Scientist: The target is an ABM domain-containing protein from Gammaproteobacteria.

Target sequence: MKFGMQAILTAVPNEGNALAKIMLEAASIVAPVKGCERYIVQQSLTDDTKILITEVWASQEDHQASLSNEQVQALIARAKPIIATMEYHPAQFLGGYGC

Starting minibinder: MSADERRFVRALREALANGKNKFQLWMLVMQHKGLYLKAVERTGSERRHEGFGRLVAAYEKLLDLAIDEKVPFEDVARAIREDLVRAFAASV

Colleague: Every structure and outcome here is computed rather than measured, so effects on binding are at best informed guesses.

Scientist: The first candidate makes the edits K20R+F23N in the binder. Loop residue K20 grazes target Q64, while F23, in helix 2, rests against target Q73 and I76. What happens?

Colleague: It scores below the starting design, which stays in place. The candidate cannot be placed reliably on the target. Trading a large nonpolar ring for a small amide may leave target I76 uncovered, though either edit could be responsible.

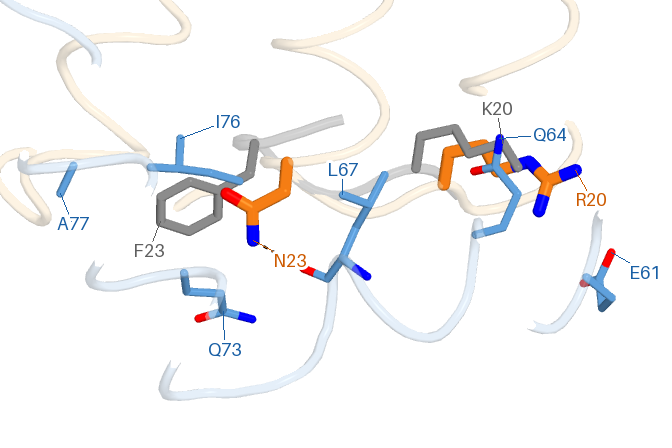
Binder edits K20R+F23N near target Q64, Q73 and I76, with old side chains gray, new ones orange and target residues blue. The close-ups each come from a single predicted structure, whose polar contacts are dashed; the discussion ignores those that don't recur across predictions.

Scientist: What about L28I+D68E? Binder L28, in helix 2, has no consistent contact, and D68, in helix 3, forms a salt bridge with target K80.

Colleague: This scores far above the start and becomes the best design so far. I28 brushes target Q64, and E68 loses the salt bridge. The binder shifts, and its Q24 gains hydrogen bonds to target Q64 and S68, while its W26, Q31 and K33 lose their contacts with target K80, Y88 and A84, respectively. The closer fit around Q24 may help, but neither edit can be credited alone.

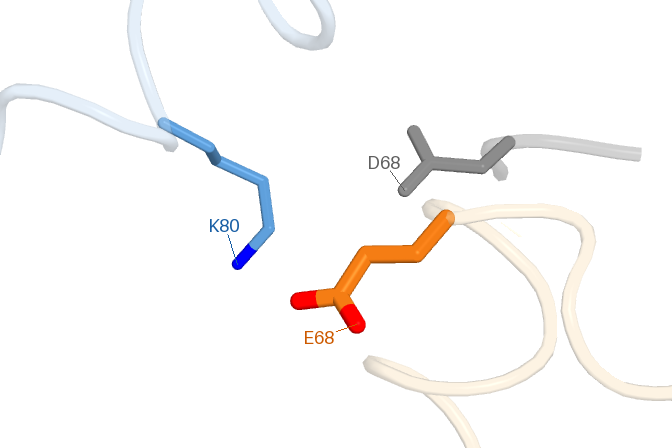
Binder edit D68E beside target K80.

Scientist: Binder Q24, in helix 2, now hydrogen-bonds to target Q64 and S68 and lies against L67. How does Q24F do?

Colleague: It scores far below the best design so far. F24 still touches target L67, but the hydrogen bonds disappear, the binder moves, and its N21 loses a bond to target S68. A ring cannot donate and accept hydrogen bonds as an amide does, which probably matters beside this partly polar target helix.

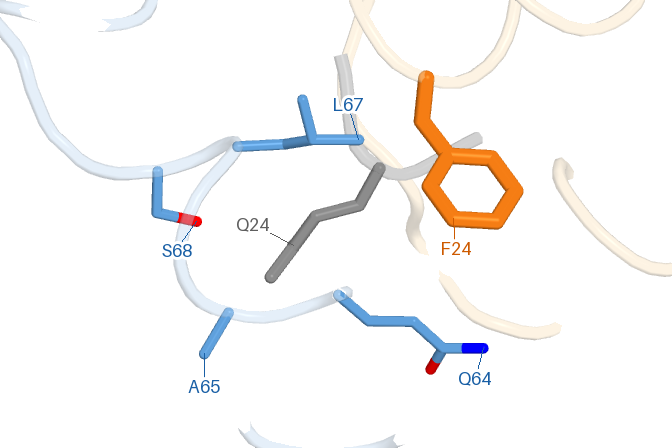
Binder edit Q24F among target Q64, L67 and S68.

Scientist: And F23Y+Q24E? Binder F23 touches target L67, Q73 and I76, and Q24 has its bonds to target Q64 and S68.

Colleague: That pair scores far below, with no dependable binding arrangement. Glutamate keeps glutamine's shape but adds a charge and removes a hydrogen-bond donor, while tyrosine adds a hydroxyl near nonpolar residues. Either could disturb the fit.

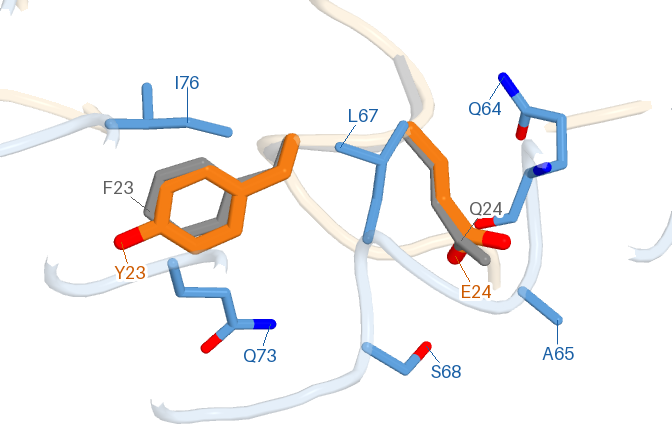
Binder edits F23Y+Q24E, overlaid on the earlier pose, near target Q64, L67, S68, Q73 and I76.

Scientist: Take F23L+Q31E. Binder F23 has those same neighbours, and Q31, further along helix 2, meets target M5 and P90.

Colleague: The candidate scores far below the best design so far, and its position on the target is uncertain. Leucine may cover the patch less fully than a ring, and a charge may be unwelcome beside methionine and proline. The effects cannot be separated.

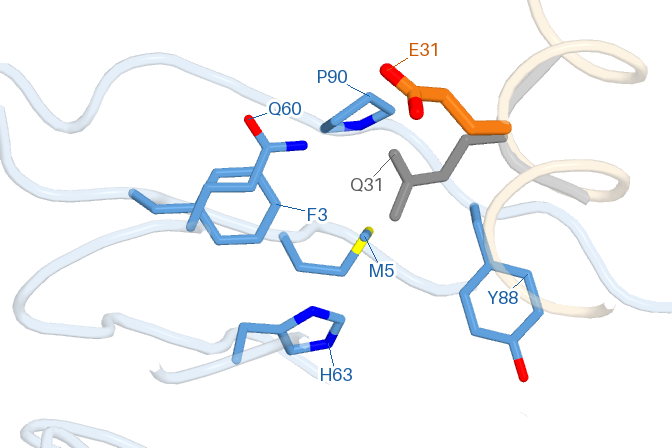
Binder edit Q31E, overlaid on the earlier pose, near target M5, Y88 and P90.

Scientist: Binder D64, in helix 3, makes a salt bridge with target K80. What does D64I do?

Colleague: On its own, it scores far below. No convincing complex emerges. Isoleucine cannot pair with lysine's positive charge, and with binder E68 already disengaged, the edit probably leaves target K80 without an acidic partner.

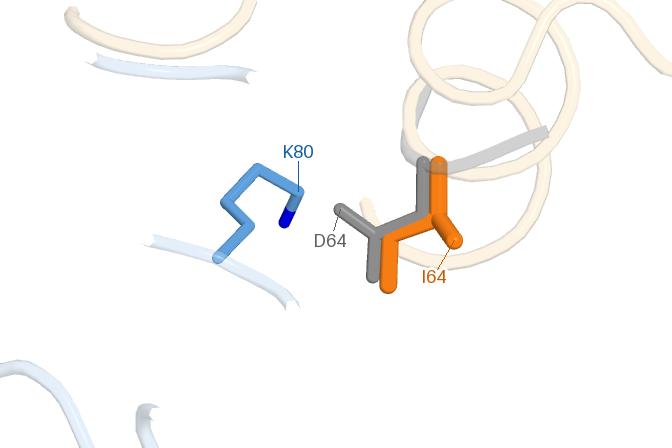
Binder edit D64I, overlaid on the earlier pose, beside target K80.

Scientist: How about Q24N+M27Q? Binder Q24 bonds to target Q64 and S68, and M27, a helical turn away, nestles against target H63, L67 and Y88.

Colleague: Together they score far below the best design so far, leaving the placement unresolved. Asparagine may be too short to reach glutamine's partners, and a polar amide at 27 may suit that largely hydrophobic site less well than methionine.

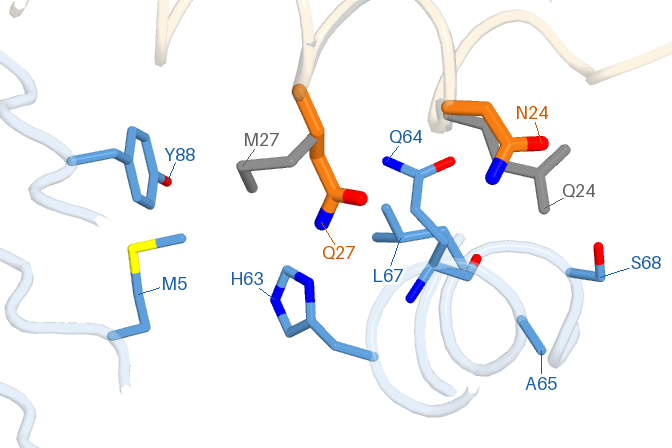
Binder edits Q24N+M27Q, overlaid on the earlier pose, among target H63, Q64, L67, S68 and Y88.

Scientist: Next is I28L+R86E. Binder I28 only brushes target Q64, and binder R86, in helix 5, has no regular contact with the target.

Colleague: It scores above the best design so far, so both edits carry forward. Neither new residue holds a contact, but the binder shifts. Its W26 gains target K80 and I83, and its M27 gains target M86, while its N21 and Q24 lose hydrogen bonds. More nonpolar packing may outweigh those losses, although the contacts don't explain how the edits cause the shift.

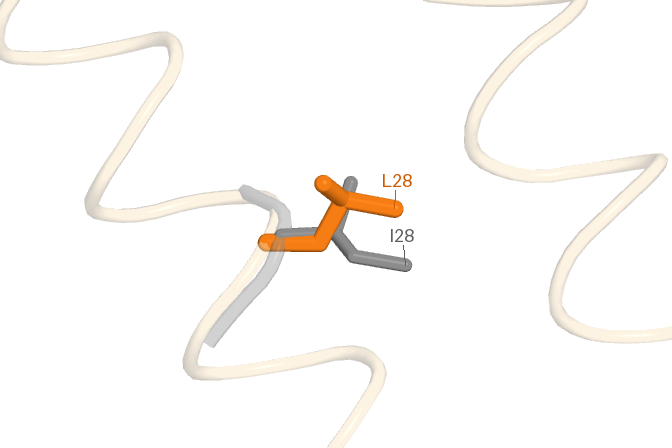
Binder edit I28L, with the old binder overlaid on the new pose and no target residue near enough to draw.

Scientist: What of K20H+K38H? Binder K20 skims target Q64, and K38, in helix 2, forms a salt bridge with target E87.

Colleague: This one scores far below and yields no trustworthy pose. Histidine is shorter than lysine and mostly neutral, so losing the pairing with target E87 is a plausible cause, though K20H may contribute.

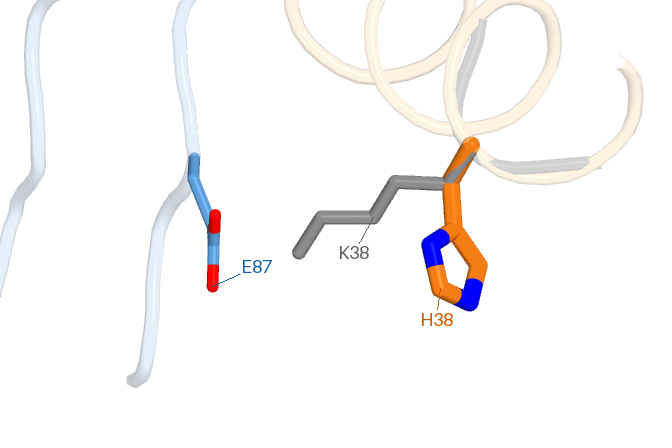
Binder edit K38H, overlaid on the earlier pose, beside target E87.

Scientist: Consider F23M+Q24Y. At this stage binder F23 touches target Q73 and I76, and Q24 simply leans on target L67.

Colleague: It scores far below the best design so far, and the new contacts cannot be read reliably. Methionine lacks the flat, rigid surface of phenylalanine, and tyrosine may be too bulky at 24, consistent with Q24F.

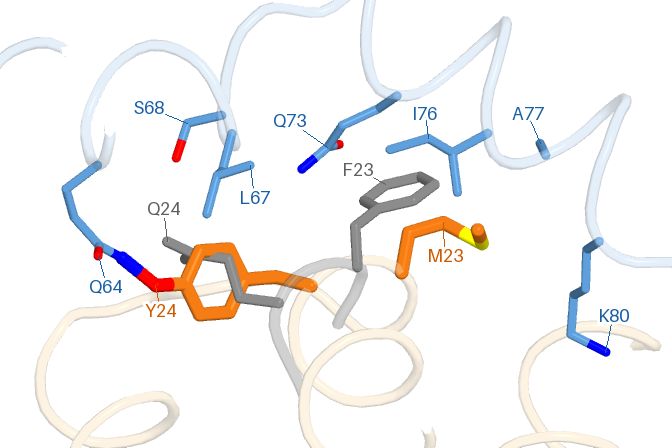
Binder edits F23M+Q24Y near target Q64, L67, Q73 and I76.

Scientist: And F23Y+M30L? Binder F23 sits as before. M30, in helix 2, lies against target I83, A84 and M86, and its backbone hydrogen-bonds to that of target M86.

Colleague: The pair scores below, so it is dropped. Y23 keeps the same neighbours, while L30 retains methionine's contacts and adds target T85. The contacts don't account for the decline. The added hydroxyl or leucine's branching might fit less comfortably.

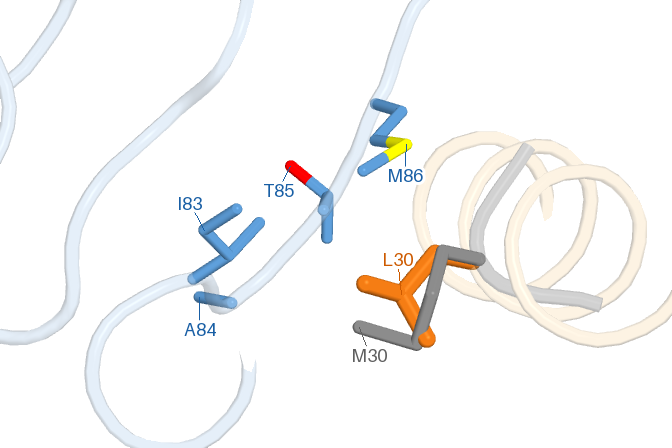
Binder edit M30L against target I83, A84, T85 and M86.

Scientist: Binder L37, in helix 2, just reaches target T85. How does L37F fare?

Colleague: It scores about level with the best design so far, and leucine stays. F37 makes fuller contact with target T85, but covering that small polar residue apparently adds little.

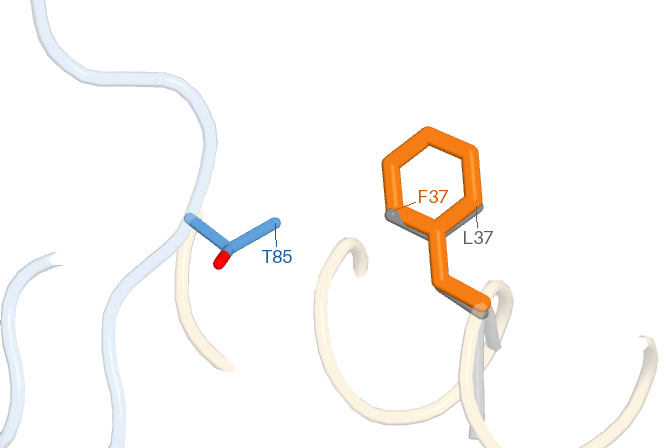
Binder edit L37F beside target T85.

Scientist: Then K20L+E68F? Binder K20 lightly touches target Q64, and in the current pose E68 has a salt bridge with target K80.

Colleague: That scores far below, and the binder finds no clear seat on the target. Both edits replace charges with hydrophobic groups. Removing an acid beside target K80 may hurt, but this candidate doesn't isolate that effect.

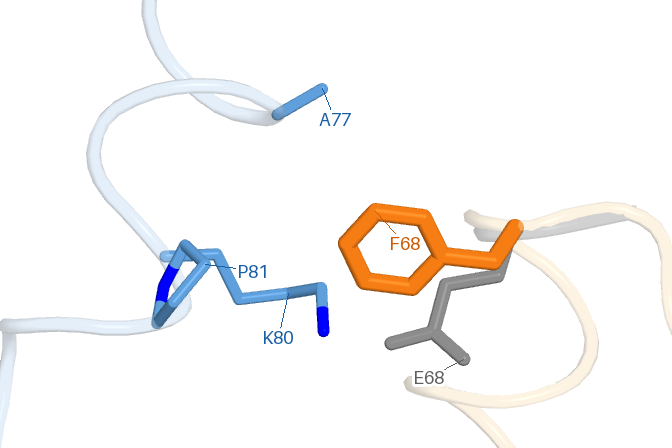
Binder edit E68F, overlaid on the earlier pose, near target A77, K80 and P81.

Scientist: What does Q24E do alone, when binder Q24 only rests against target L67?

Colleague: It scores far below the best design so far, without a reliable pose. Since the shape hardly changes, the likely trouble is the negative charge beside a leucine, or the missing amide donor. This edit might also have been enough to sink F23Y+Q24E.

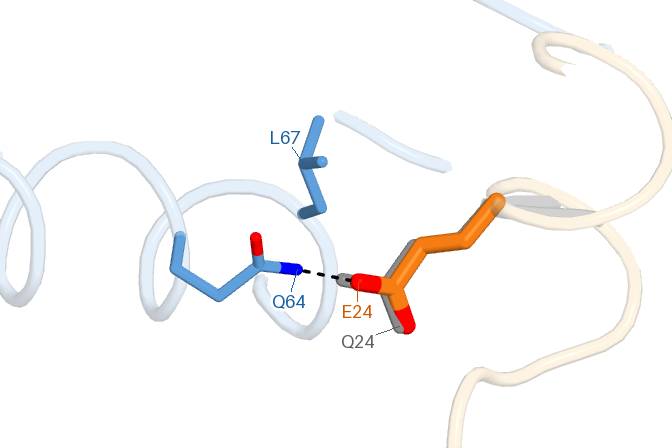
Binder edit Q24E near target Q64 and L67.

Scientist: Binder E68 pairs with target K80. What happens with E68D?

Colleague: The candidate scores above the best design so far and replaces it. D68 keeps the salt bridge, and binder Q24 regains a hydrogen bond to target Q64. In this setting, the shorter acid may hold the lysine with less flexibility and let the binder settle more favourably.

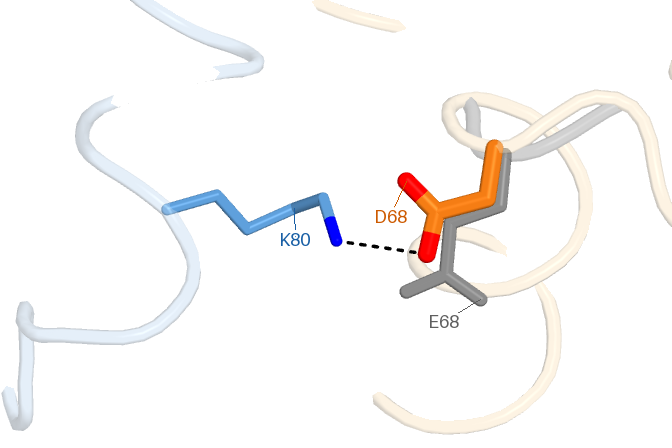
Binder edit E68D beside target K80.

Scientist: Binder N21, in the loop before helix 2, hydrogen-bonds to the backbone of target L67. How about N21Y?

Colleague: It scores far below, and where it would sit is unclear. Asparagine's compact amide suits a close approach to backbone, which the much larger tyrosine probably cannot reproduce.

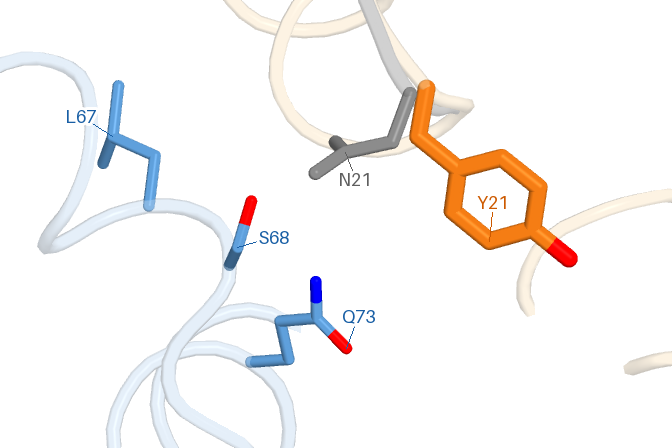
Binder edit N21Y, overlaid on the earlier pose, near target L67, S68 and Q73.

Scientist: And G34S+I67A? Binder G34, in helix 2, grazes target T85, while I67, in helix 3, presses against target A77 and K80.

Colleague: These score far below the best design so far. S34 lies against target T85, and A67 keeps target K80 but loses A77, which binder F23 now touches. Binder Q24 loses its bond to target Q64, and binder D68 its salt bridge. Shrinking residue 67 may remove support near target K80, or serine may crowd the target strand.

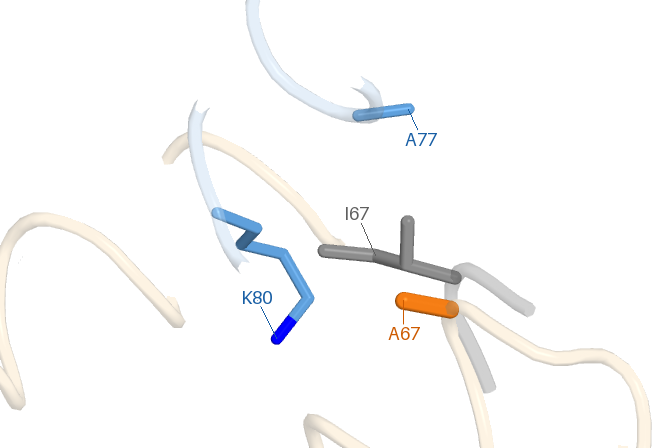
Binder edit I67A near target A77 and K80.

Scientist: Which design is best overall?

Colleague: The one produced by E68D: MSADERRFVRALREALANGKNKFQLWMLVMQHKGLYLKAVERTGSERRHEGFGRLVAAYEKLLDLAIDEKVPFEDVARAIREDLVEAFAASV

It scores far above the start, and its interface is predicted with confidence. Binder positions 28 and 68 have returned to their original residues, so the only net edit is R86E. That comparison credits the predicted gain to a residue with no lasting target contact. The charge reversal might act through overall electrostatics or the binder's own fold, but the contacts don't explain it.

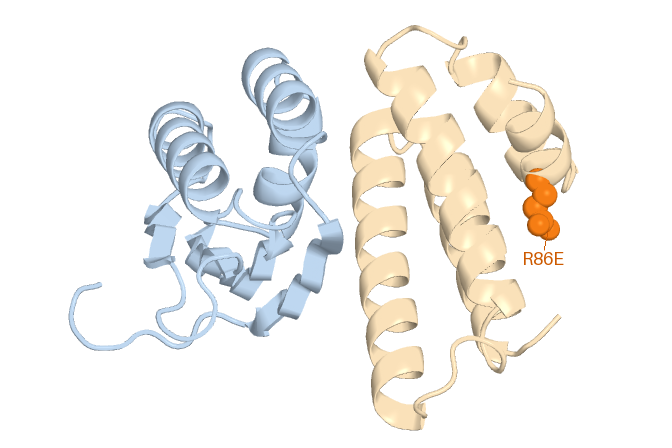
The whole final complex, with the target pale blue, the binder pale orange and the R86E side chain as orange spheres.

Scientist: So what does this target want from a binder?

Colleague: The predictions favor a hydrophobic face on binder helix 2. F23 covers target Q73 and I76, W26 spans target I76, K80, I83 and M86, and M27 meets target L67, M86 and Y88. Binder M30 lies along target I83, A84 and M86, with a backbone hydrogen bond to the last. Aromatic rings and flexible methionines appear to suit this surface, although W26 is never edited and the others change only in pairs.

Around that face, they favor neutral amides at binder 21 and 24, facing the target's L67 backbone and Q64. Target K80 is best served by aspartates at binder 64 and 68, with a bulky nonpolar residue such as I67 alongside. Along the target strand, binder K38 pairs with E87, binder K33 bonds to the A84 backbone, and binder Q31 touches Y88. Away from the interface, glutamate is favored over arginine at binder 86.

For predicted binding, the clearest things to avoid are aromatic rings at binder 21 or 24, a negative charge at 24, and a hydrophobic replacement for the acid at 64. Paired edits also caution against replacing F23, shrinking I67, or removing the charges at 38 and 68, while extra bulk at 37 brings no evident gain.